# A nanobody against a HicB-like antitoxin

The target is a HicB-like antitoxin domain-containing protein from Lactobacillales.

Target sequence: MNPITKIWRRKMKKRLVVYPAIFDDSENKKGVYSVEFPDVPDALTYGNSLAEALDRAPEALGLSLYELENLPDPSDINDIRKKNPQAIVNLVSVDLEKIRLTVKVPYVRKNTTLPADIAQQAEERNINFSETLLEGLKQKLKP

Starting nanobody binder, numbered sequentially along the chain: QVQLQESGGGLVQAGGSLRLSCAASGNSGDILTVGWYRQAPGKEREFVAAIMPSGYTNYADSVKGRFTISRDNAKNTVYLQMNSLKPEDTAVYYCASLIKRYWGQGTQVTVSS

Predicted starting complex, target first:
Amino acid sequence: MNPITKIWRRKMKKRLVVYPAIFDDSENKKGVYSVEFPDVPDALTYGNSLAEALDRAPEALGLSLYELENLPDPSDINDIRKKNPQAIVNLVSVDLEKIRLTVKVPYVRKNTTLPADIAQQAEERNINFSETLLEGLKQKLKP
Amino acid sequence: QVQLQESGGGLVQAGGSLRLSCAASGNSGDILTVGWYRQAPGKEREFVAAIMPSGYTNYADSVKGRFTISRDNAKNTVYLQMNSLKPEDTAVYYCASLIKRYWGQGTQVTVSS
């Protein structure tokens, strides 16, 4: 591995984990899948289709795990399949660093300059400059 | 937005029972996947039990056979029936929406020996 590739690998932080999940639609309404993780009991979700359940499963896993100091050991998927022969059992992966960043919305400082009379009037009316700027930017960012 | 409010905590003798309630308010219409967590002083918050809209339930090993989670869809309320309580069950109990991770304010449960 050359020095440049080594530097780039150090800057690309990921915290990938993989756990088996059980997808089961044996509930009253066919096609609605419950998703559970045997090793992560509070990682629960569902989908109104298998595709939706598969799409939601990584987030449920990540939200349960991203703050834990000690992660549970993953079970062997073959053991889980043996215990659940009528369900779909797949591995689900998630990047816990991506989940952590998604939960925490980063703010950046931006300095700006305003005409003095406008700034004084805004201060006298107790207008929050940061909130006002954010609202204006959100309007301009709309498609 | 959904708001969750716990109730039913209190002081109970070891071996006794309590029933906690988690009432959901705000945006109506959706039955939530609800979990109970607990946190003792100086310890990490730990999972206790969860119930999905389907009625599927899951429990931490430490409470299996003693605690029962249930729901009343008409009242939009989830219950945690806690039997055979031990001093180790003493904690603040929180309910949460597990899909969006909204948390309640907590209710104190104290089990005396």

All structures and binding effects described here are predicted by computer, and none has been measured in a laboratory.

## CDR3 and the target's Asp42, Leu63 and Ser64

Step 1. Is the binder with T33Y and R101Y a weaker or stronger partner for the target?

Result: Weaker, the prediction says, so the starting sequence remains the working design. In it, CDR1's Thr33 rests against target Leu44, while CDR3's Arg101 lies along target Leu63 and hydrogen-bonds to Ser64 and the backbone of Asp42. The variant cannot be placed reliably on the target, so the tyrosines' contacts are unknown.

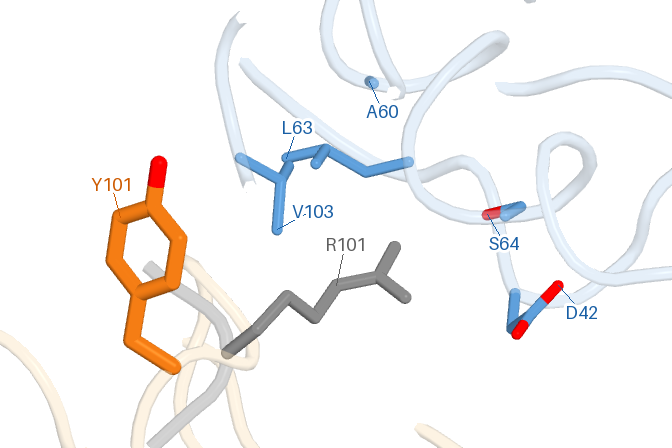
R101Y laid onto the earlier pose, with the old side chain gray, the new one orange, and target residues including Asp42, Leu63 and Ser64 blue. These views use one predicted model apiece and draw its polar contacts as dashes; the description keeps to bonds found in a majority of the models.

Step 2. After the R101V mutation alone, does binding go down?

Result: Yes, predicted binding goes down. The variant's position on the target is uncertain, but valine has neither arginine's reach nor its hydrogen-bonding tip, which probably explains the loss.

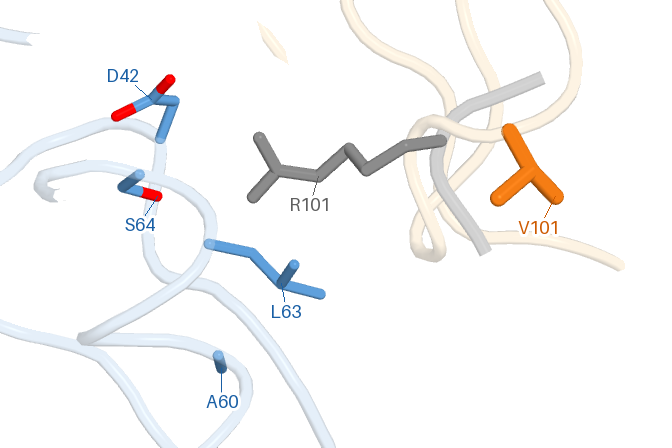
R101V laid onto the earlier pose, beside target Asp42, Ala60, Leu63 and Ser64.

Step 3. Y56W with R101I would impair recognition of the target. True?

Result: True, recognition is predicted to suffer. Tyr56 in CDR2 touches and hydrogen-bonds to Glu36 on a target strand. Tryptophan lacks tyrosine's hydroxyl, and isoleucine lacks the polar end of binder Arg101. Either loss could matter, and no dependable complex emerges.

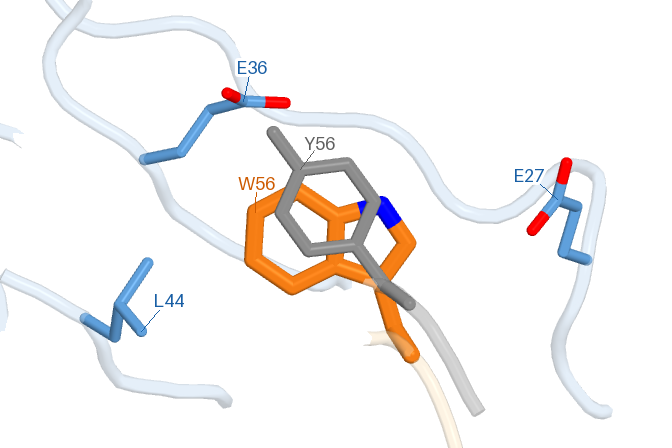
Y56W with target Glu27, Glu36 and Leu44.

Step 4. Does the variant with S54L, I99Y and R101P bind more tightly than the working design?

Result: No, computed binding is weaker. Beforehand, CDR2's Ser54 only grazes target Glu27 and Ser34, and CDR3's Ile99 leans on target Tyr46. The new contacts are unresolved. Proline removes the Arg101 side chain and restricts the binder's backbone, but its effect cannot be separated from the added bulk at 54 and 99.

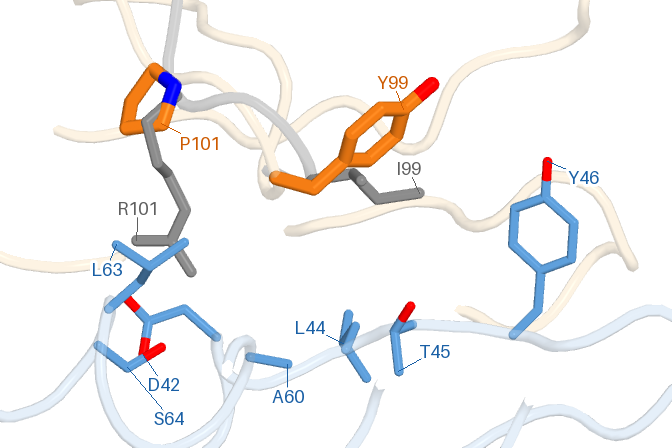
I99Y and R101P laid onto the earlier pose, near target Asp42, Tyr46, Leu63 and Ser64.

## The binder's loops across the target's strands and helix

Step 5. Assume M52F is introduced. Is binding predicted to drop?

Result: Yes, it is predicted to drop. Met52 in CDR2 nestles among target Ser34, Leu44, Thr45 and Tyr46. Phenylalanine keeps the position hydrophobic yet yields no convincing fit, suggesting that a broad, rigid ring is the wrong shape for this surface.

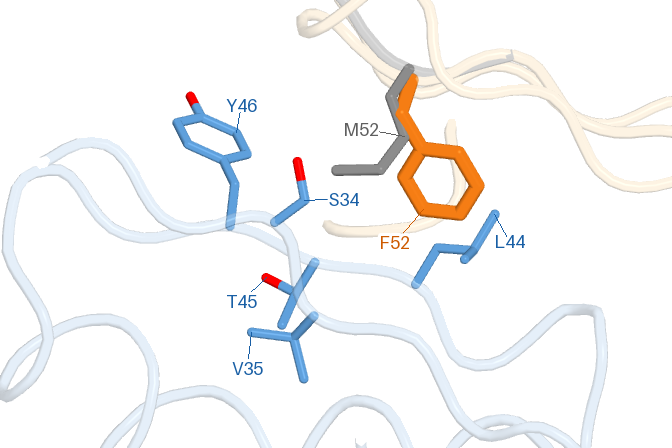
M52F laid onto the earlier pose, among target Ser34, Leu44, Thr45 and Tyr46.

Step 6. Do Y56H and R101W make the binder a weaker or stronger partner?

Result: Weaker, as modelled. Histidine may be too short to reach target Glu36 as tyrosine does, and tryptophan is a stiff, neutral substitute for the arginine beside target Asp42 and Ser64. With the variant's placement in doubt, both explanations are tentative.

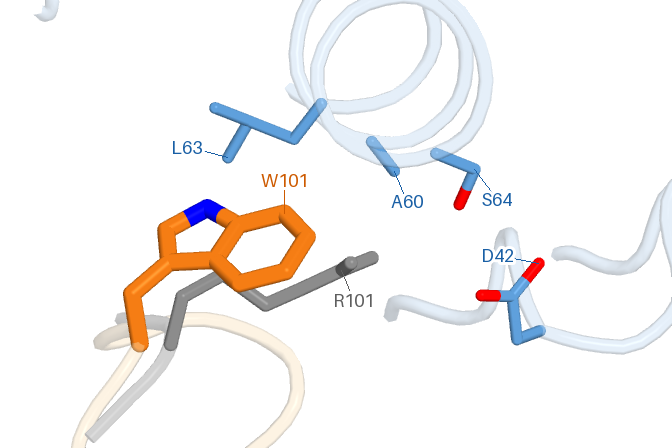
R101W laid onto the earlier pose, beside target Asp42, Leu63 and Ser64.

Step 7. After the R101S mutation, does binding go down?

Result: Yes, it is expected to go down. No trustworthy structure results, but serine is probably too short to span target Asp42, Leu63 and Ser64. Taken with R101V, this suggests that a small side chain, polar or not, cannot stand in for binder Arg101.

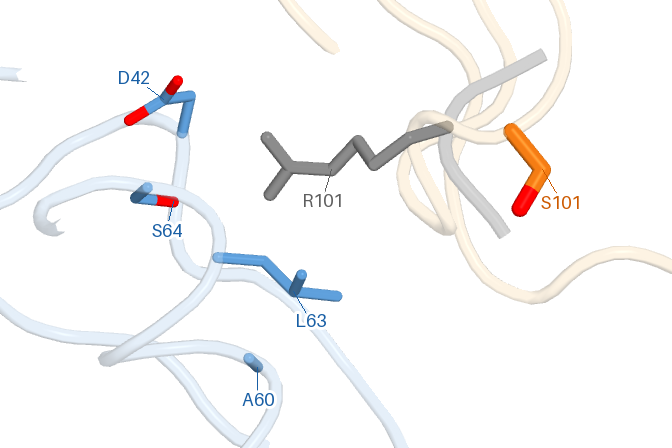
R101S laid onto the earlier pose, near target Asp42, Ala60, Leu63 and Ser64.

Step 8. Y56V with L98R would impair recognition. True?

Result: True, modelled recognition is impaired. Valine cannot keep the hydrogen bond to target Glu36. In CDR3, Leu98 only brushes target Asp42 and Leu44. An arginine there could in principle pair with the aspartate, but the complex is too uncertain to show whether it does.

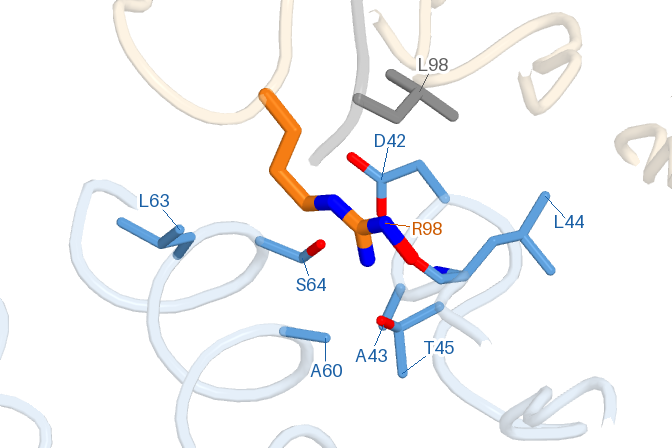
L98R with target residues including Asp42, Leu44 and Leu63.

Step 9. Does the variant with Y56L, N58G and R101W bind more tightly than the working design?

Result: No, predicted binding is weaker. Asn58 in CDR2 sits against target Pro41 and hydrogen-bonds to its backbone, and glycine has no side chain to do so. Binder Tyr56 and Arg101 also supply hydrogen bonds, so any of these replacements could be responsible. Their new contacts cannot be assigned.

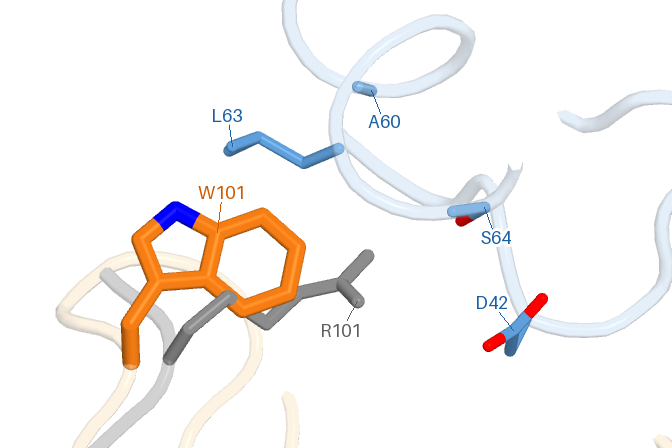
R101W laid onto the earlier pose, with target Asp42, Ala60, Leu63 and Ser64.

Step 10. Assume T33S, L98M and I99V are introduced. Is binding predicted to drop?

Result: Yes, a drop is predicted, and the working design is still the starting sequence. T33S and I99V each trim a methyl group from a side chain touching the target, at Leu44 and Tyr46 respectively, while L98M adds flexibility. No clear binding arrangement emerges, perhaps because even conservative changes can together loosen the fit.

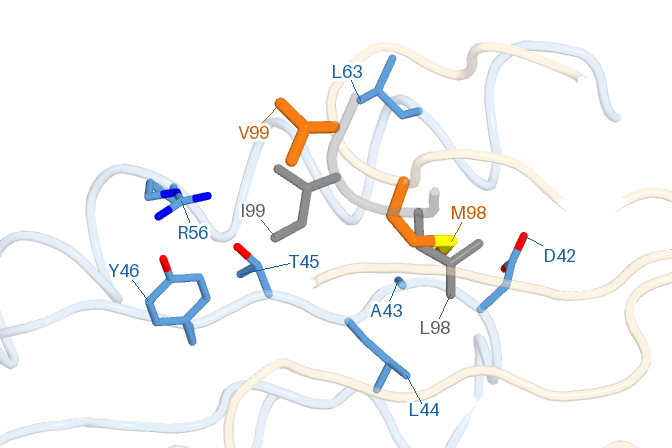
I99V and L98M near target Asp42, Leu44, Tyr46 and Leu63.

Step 11. Is the variant with G29Y, Y56K and K100R a weaker or stronger partner?

Result: Stronger, by prediction, and it becomes the working design. CDR1's Gly29 has no lasting contact, whereas Tyr29 lies against target Tyr46 and Arg56 and hydrogen-bonds to the latter. Binder Lys56 replaces tyrosine's hydrogen bond to target Glu36 with a salt bridge, a pairing of opposite charges.

CDR3 position 100 makes no steady contact as either lysine or arginine, although neighbouring Arg101 gains a salt bridge with target Asp42. The mutations arrive together, so none can claim the gain alone.

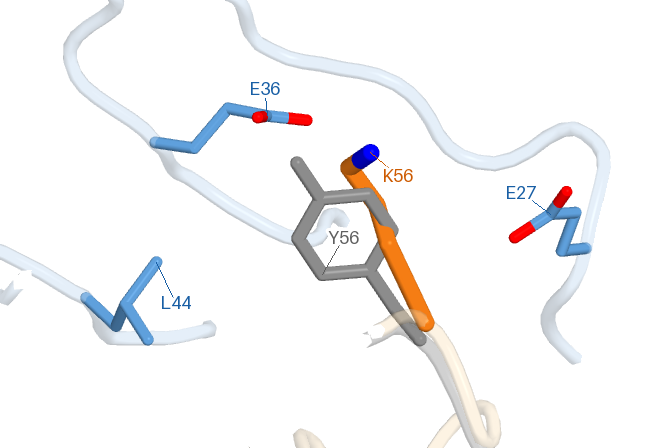
Y56K with target Glu27, Glu36 and Leu44.

Step 12. After the K56N mutation, does binding go down?

Result: Yes, computed binding goes down sharply. Short, neutral asparagine cannot form the salt bridge with target Glu36, and the binder no longer has a well-defined position. This isolated change suggests that lysine's charge, its reach or both matter here.

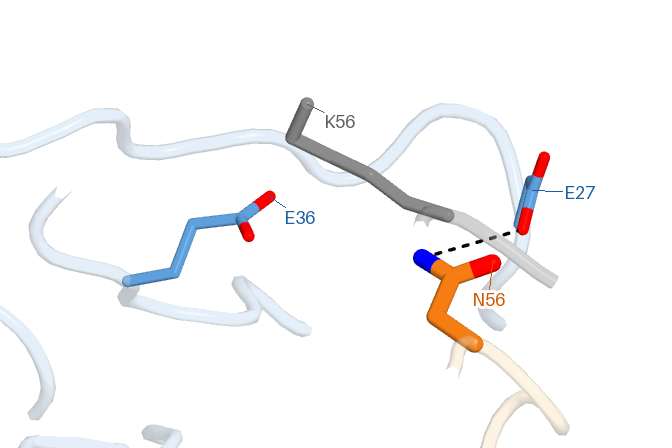
K56N with target Glu27 and Glu36.

Step 13. M52Y with R101S would impair recognition. True?

Result: True, and the predicted loss is large. Tyrosine puts a ring where methionine now touches target Ser34 and Leu44, while serine gives up arginine's salt bridge with target Asp42. The new geometry is unreliable, but the changes echo M52F and R101S, each unfavourable alone.

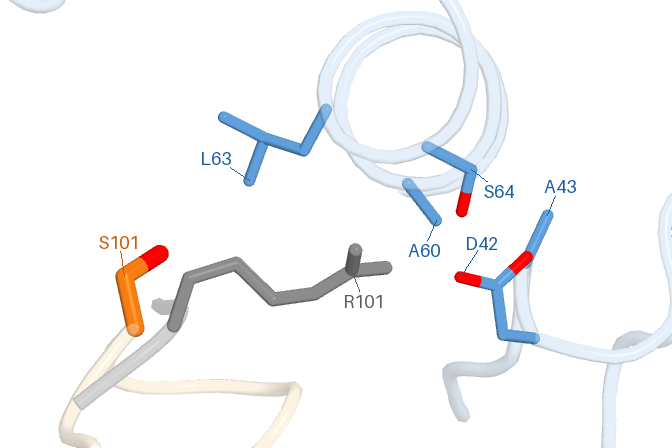
R101S laid onto the earlier pose, beside target Asp42, Ala43, Leu63 and Ser64.

## Around the target's Asn28, Ser34 and Tyr46

Step 14. Does the S54N variant bind more tightly than the working design?

Result: Yes, it is predicted to bind more tightly, and S54N is carried forward. Binder Ser54 rests on target Glu27, whereas the longer asparagine touches target Asn28 and hydrogen-bonds to it and to Ser34. An amide can both donate and accept hydrogen bonds, which plausibly suits this polar patch. Binder Tyr29 also gains a hydrogen bond to the backbone of target Tyr46, so the benefit may be partly indirect.

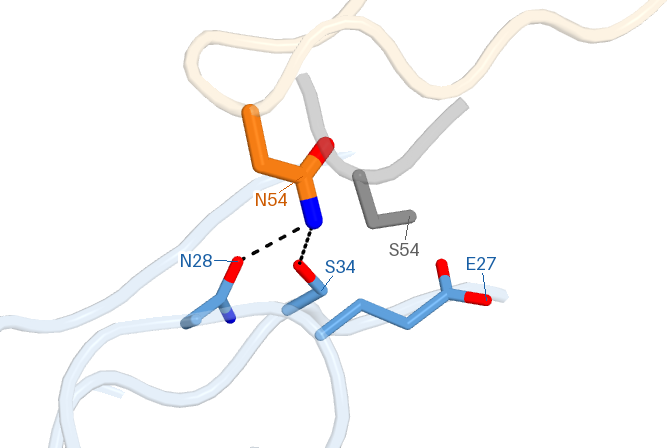
S54N with target Glu27, Asn28 and Ser34.

Step 15. Assume D30S is introduced. Is binding predicted to drop?

Result: Yes, it is predicted to drop steeply. Neither aspartate nor serine at this CDR1 position keeps contact with the target, so direct contacts do not explain the result. The binder shifts, however, and its Tyr29 loses its packing on target Tyr46 and its hydrogen bonds to that residue's backbone and to target Arg56. Asp30 may help hold the binder's loop in place.

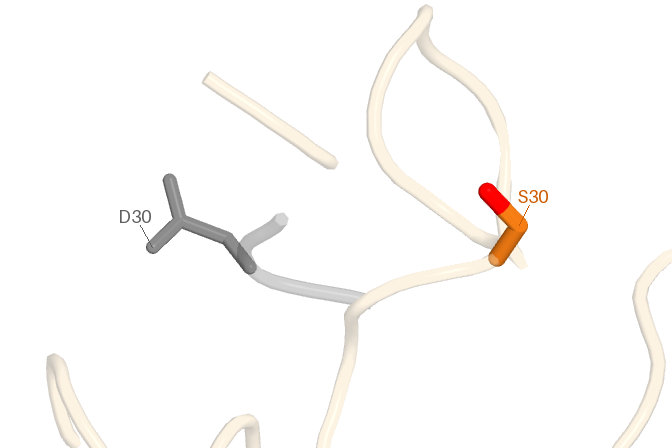
D30S with the old binder laid onto the new pose, and no target residue close enough to draw.

Step 16. Do Y29R and M52I make the binder a weaker or stronger partner?

Result: Much stronger, as modelled, and both mutations join the working design. Binder Arg29 gives up tyrosine's contacts with target Tyr46 and Arg56 and makes no stable ones of its own. Binder Ile52 fits against target Leu44, Thr45 and Tyr46, whereas methionine reaches Ser34 and Leu44.

The binder also repositions. Its Leu32 meets target Arg56, its Thr33 hydrogen-bonds to the backbone of target Leu44, and its Lys56 touches target Ser34. Meanwhile its Ile99 leaves target Thr45, and its Arg101 loses the hydrogen bond and salt bridge to target Asp42. Compact, branched isoleucine may allow a better overall fit, but releasing Tyr29 could also contribute, and neither mutation is tested alone.

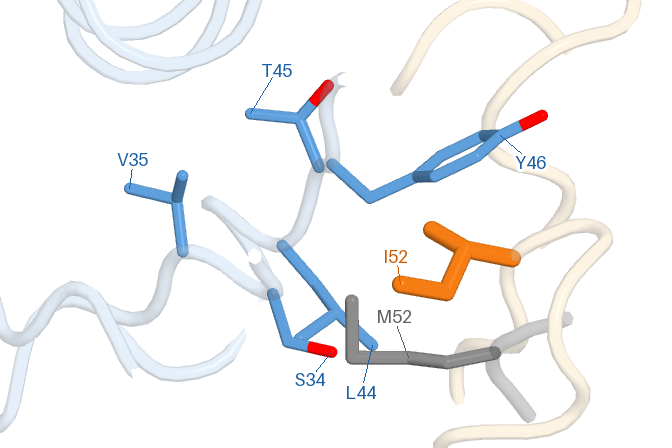
M52I among target Ser34, Leu44, Thr45 and Tyr46.

Step 17. After R29M, T57D and I99Y, does binding go down?

Result: Yes, predicted binding falls a long way. Binder position 29 still has no steady partner, and CDR2 position 57 only skims target Leu44 before and after. Binder Ile99, by now tucked against target Asp42, Ala60, Leu63 and Ser64, gives way to a tyrosine that instead hydrogen-bonds to target Thr45.

The binder moves, and its Arg100, which engages the target in the working design, loses a salt bridge with target Asp42, along with its packing on Ser64 and a hydrogen bond to that residue's backbone. Binder Arg101 regains the Asp42 salt bridge, apparently without compensating. Tyrosine's bulk is a plausible cause, though it is not isolated.

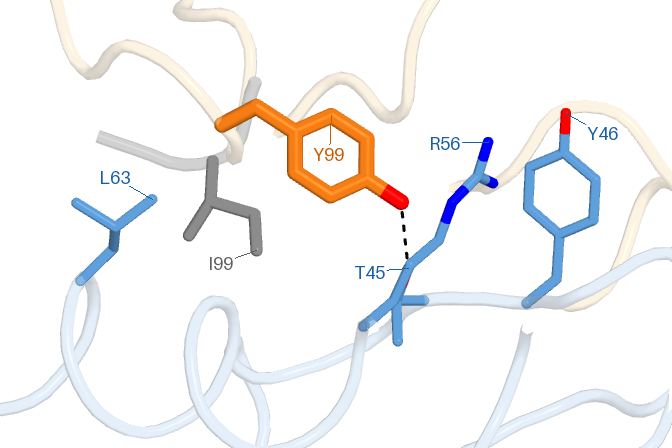
I99Y with the old binder laid onto the new pose, near target Thr45, Tyr46, Arg56 and Leu63.

Step 18. N54S would impair recognition. True?

Result: Not true; predicted recognition stays about level, and the working design keeps Asn54. Serine loses the hydrogen bonds to target Asn28 and Ser34 and makes only glancing contact with them. Since asparagine helps in step 14, its value seems to depend on the rest of the binder and how it sits.

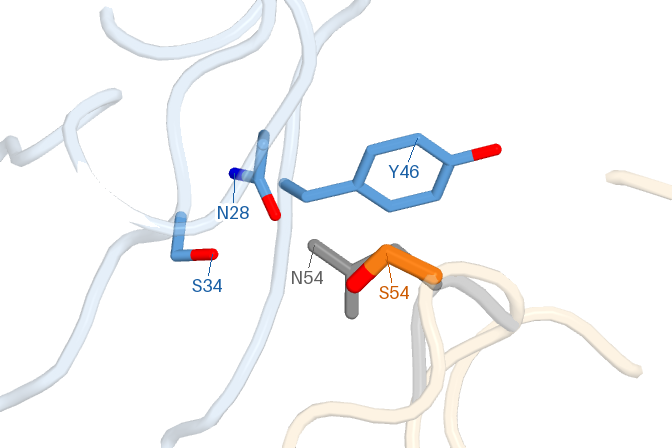
N54S with target Asn28, Ser34 and Tyr46.

## The whole interface

The best design comes from step 16 and is predicted to bind far better than the start, with a confidently modelled interface. It carries G29R, M52I, S54N, Y56K and K100R.

Final sequence: QVQLQESGGGLVQAGGSLRLSCAASGNSRDILTVGWYRQAPGKEREFVAAIIPNGKTNYADSVKGRFTISRDNAKNTVYLQMNSLKPEDTAVYYCASLIRRYWGQGTQVTVSS

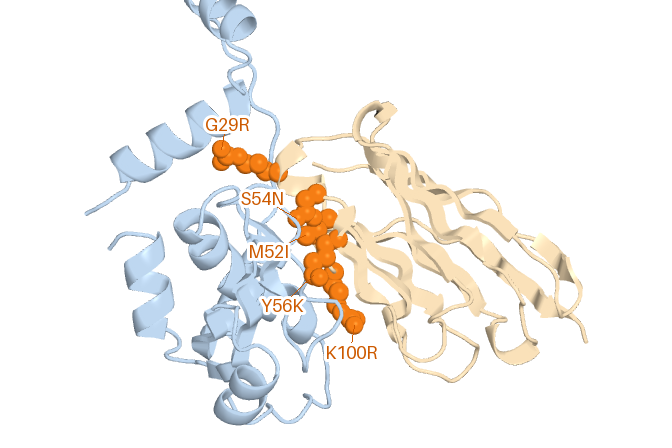
The final complex, with the target pale blue, the binder pale orange, and side chains that differ from the start as orange spheres.

Over the target's Leu44, Thr45 and Tyr46, the predictions favour non-aromatic packing: isoleucine at binder position 52, supported by Leu32, Thr33 and Pro53. They also favour a long, positive side chain at binder position 56, where lysine pairs with target Glu36. Binder position 54 accepts asparagine or serine in the final setting.

In CDR3, the favoured design sets Ile99 against target Asp42 and the helix bearing Ala60, Leu63 and Ser64, followed by long, positive, hydrogen-bonding side chains. Binder Arg100 pairs with target Asp42, and binder Arg101 lies on target Leu63 and Val103 while bonding to the backbone of Thr102. The binder's Tyr37, Phe47 and Asn58 cover target Pro41 and Asp42, although their individual importance is untested.

The predictions argue against aromatic rings at binder position 52, shorter neutral replacements for Lys56 or Arg101 and, less certainly, tyrosine at 99. They also favour keeping binder Asp30, which seems to matter without steadily touching the target.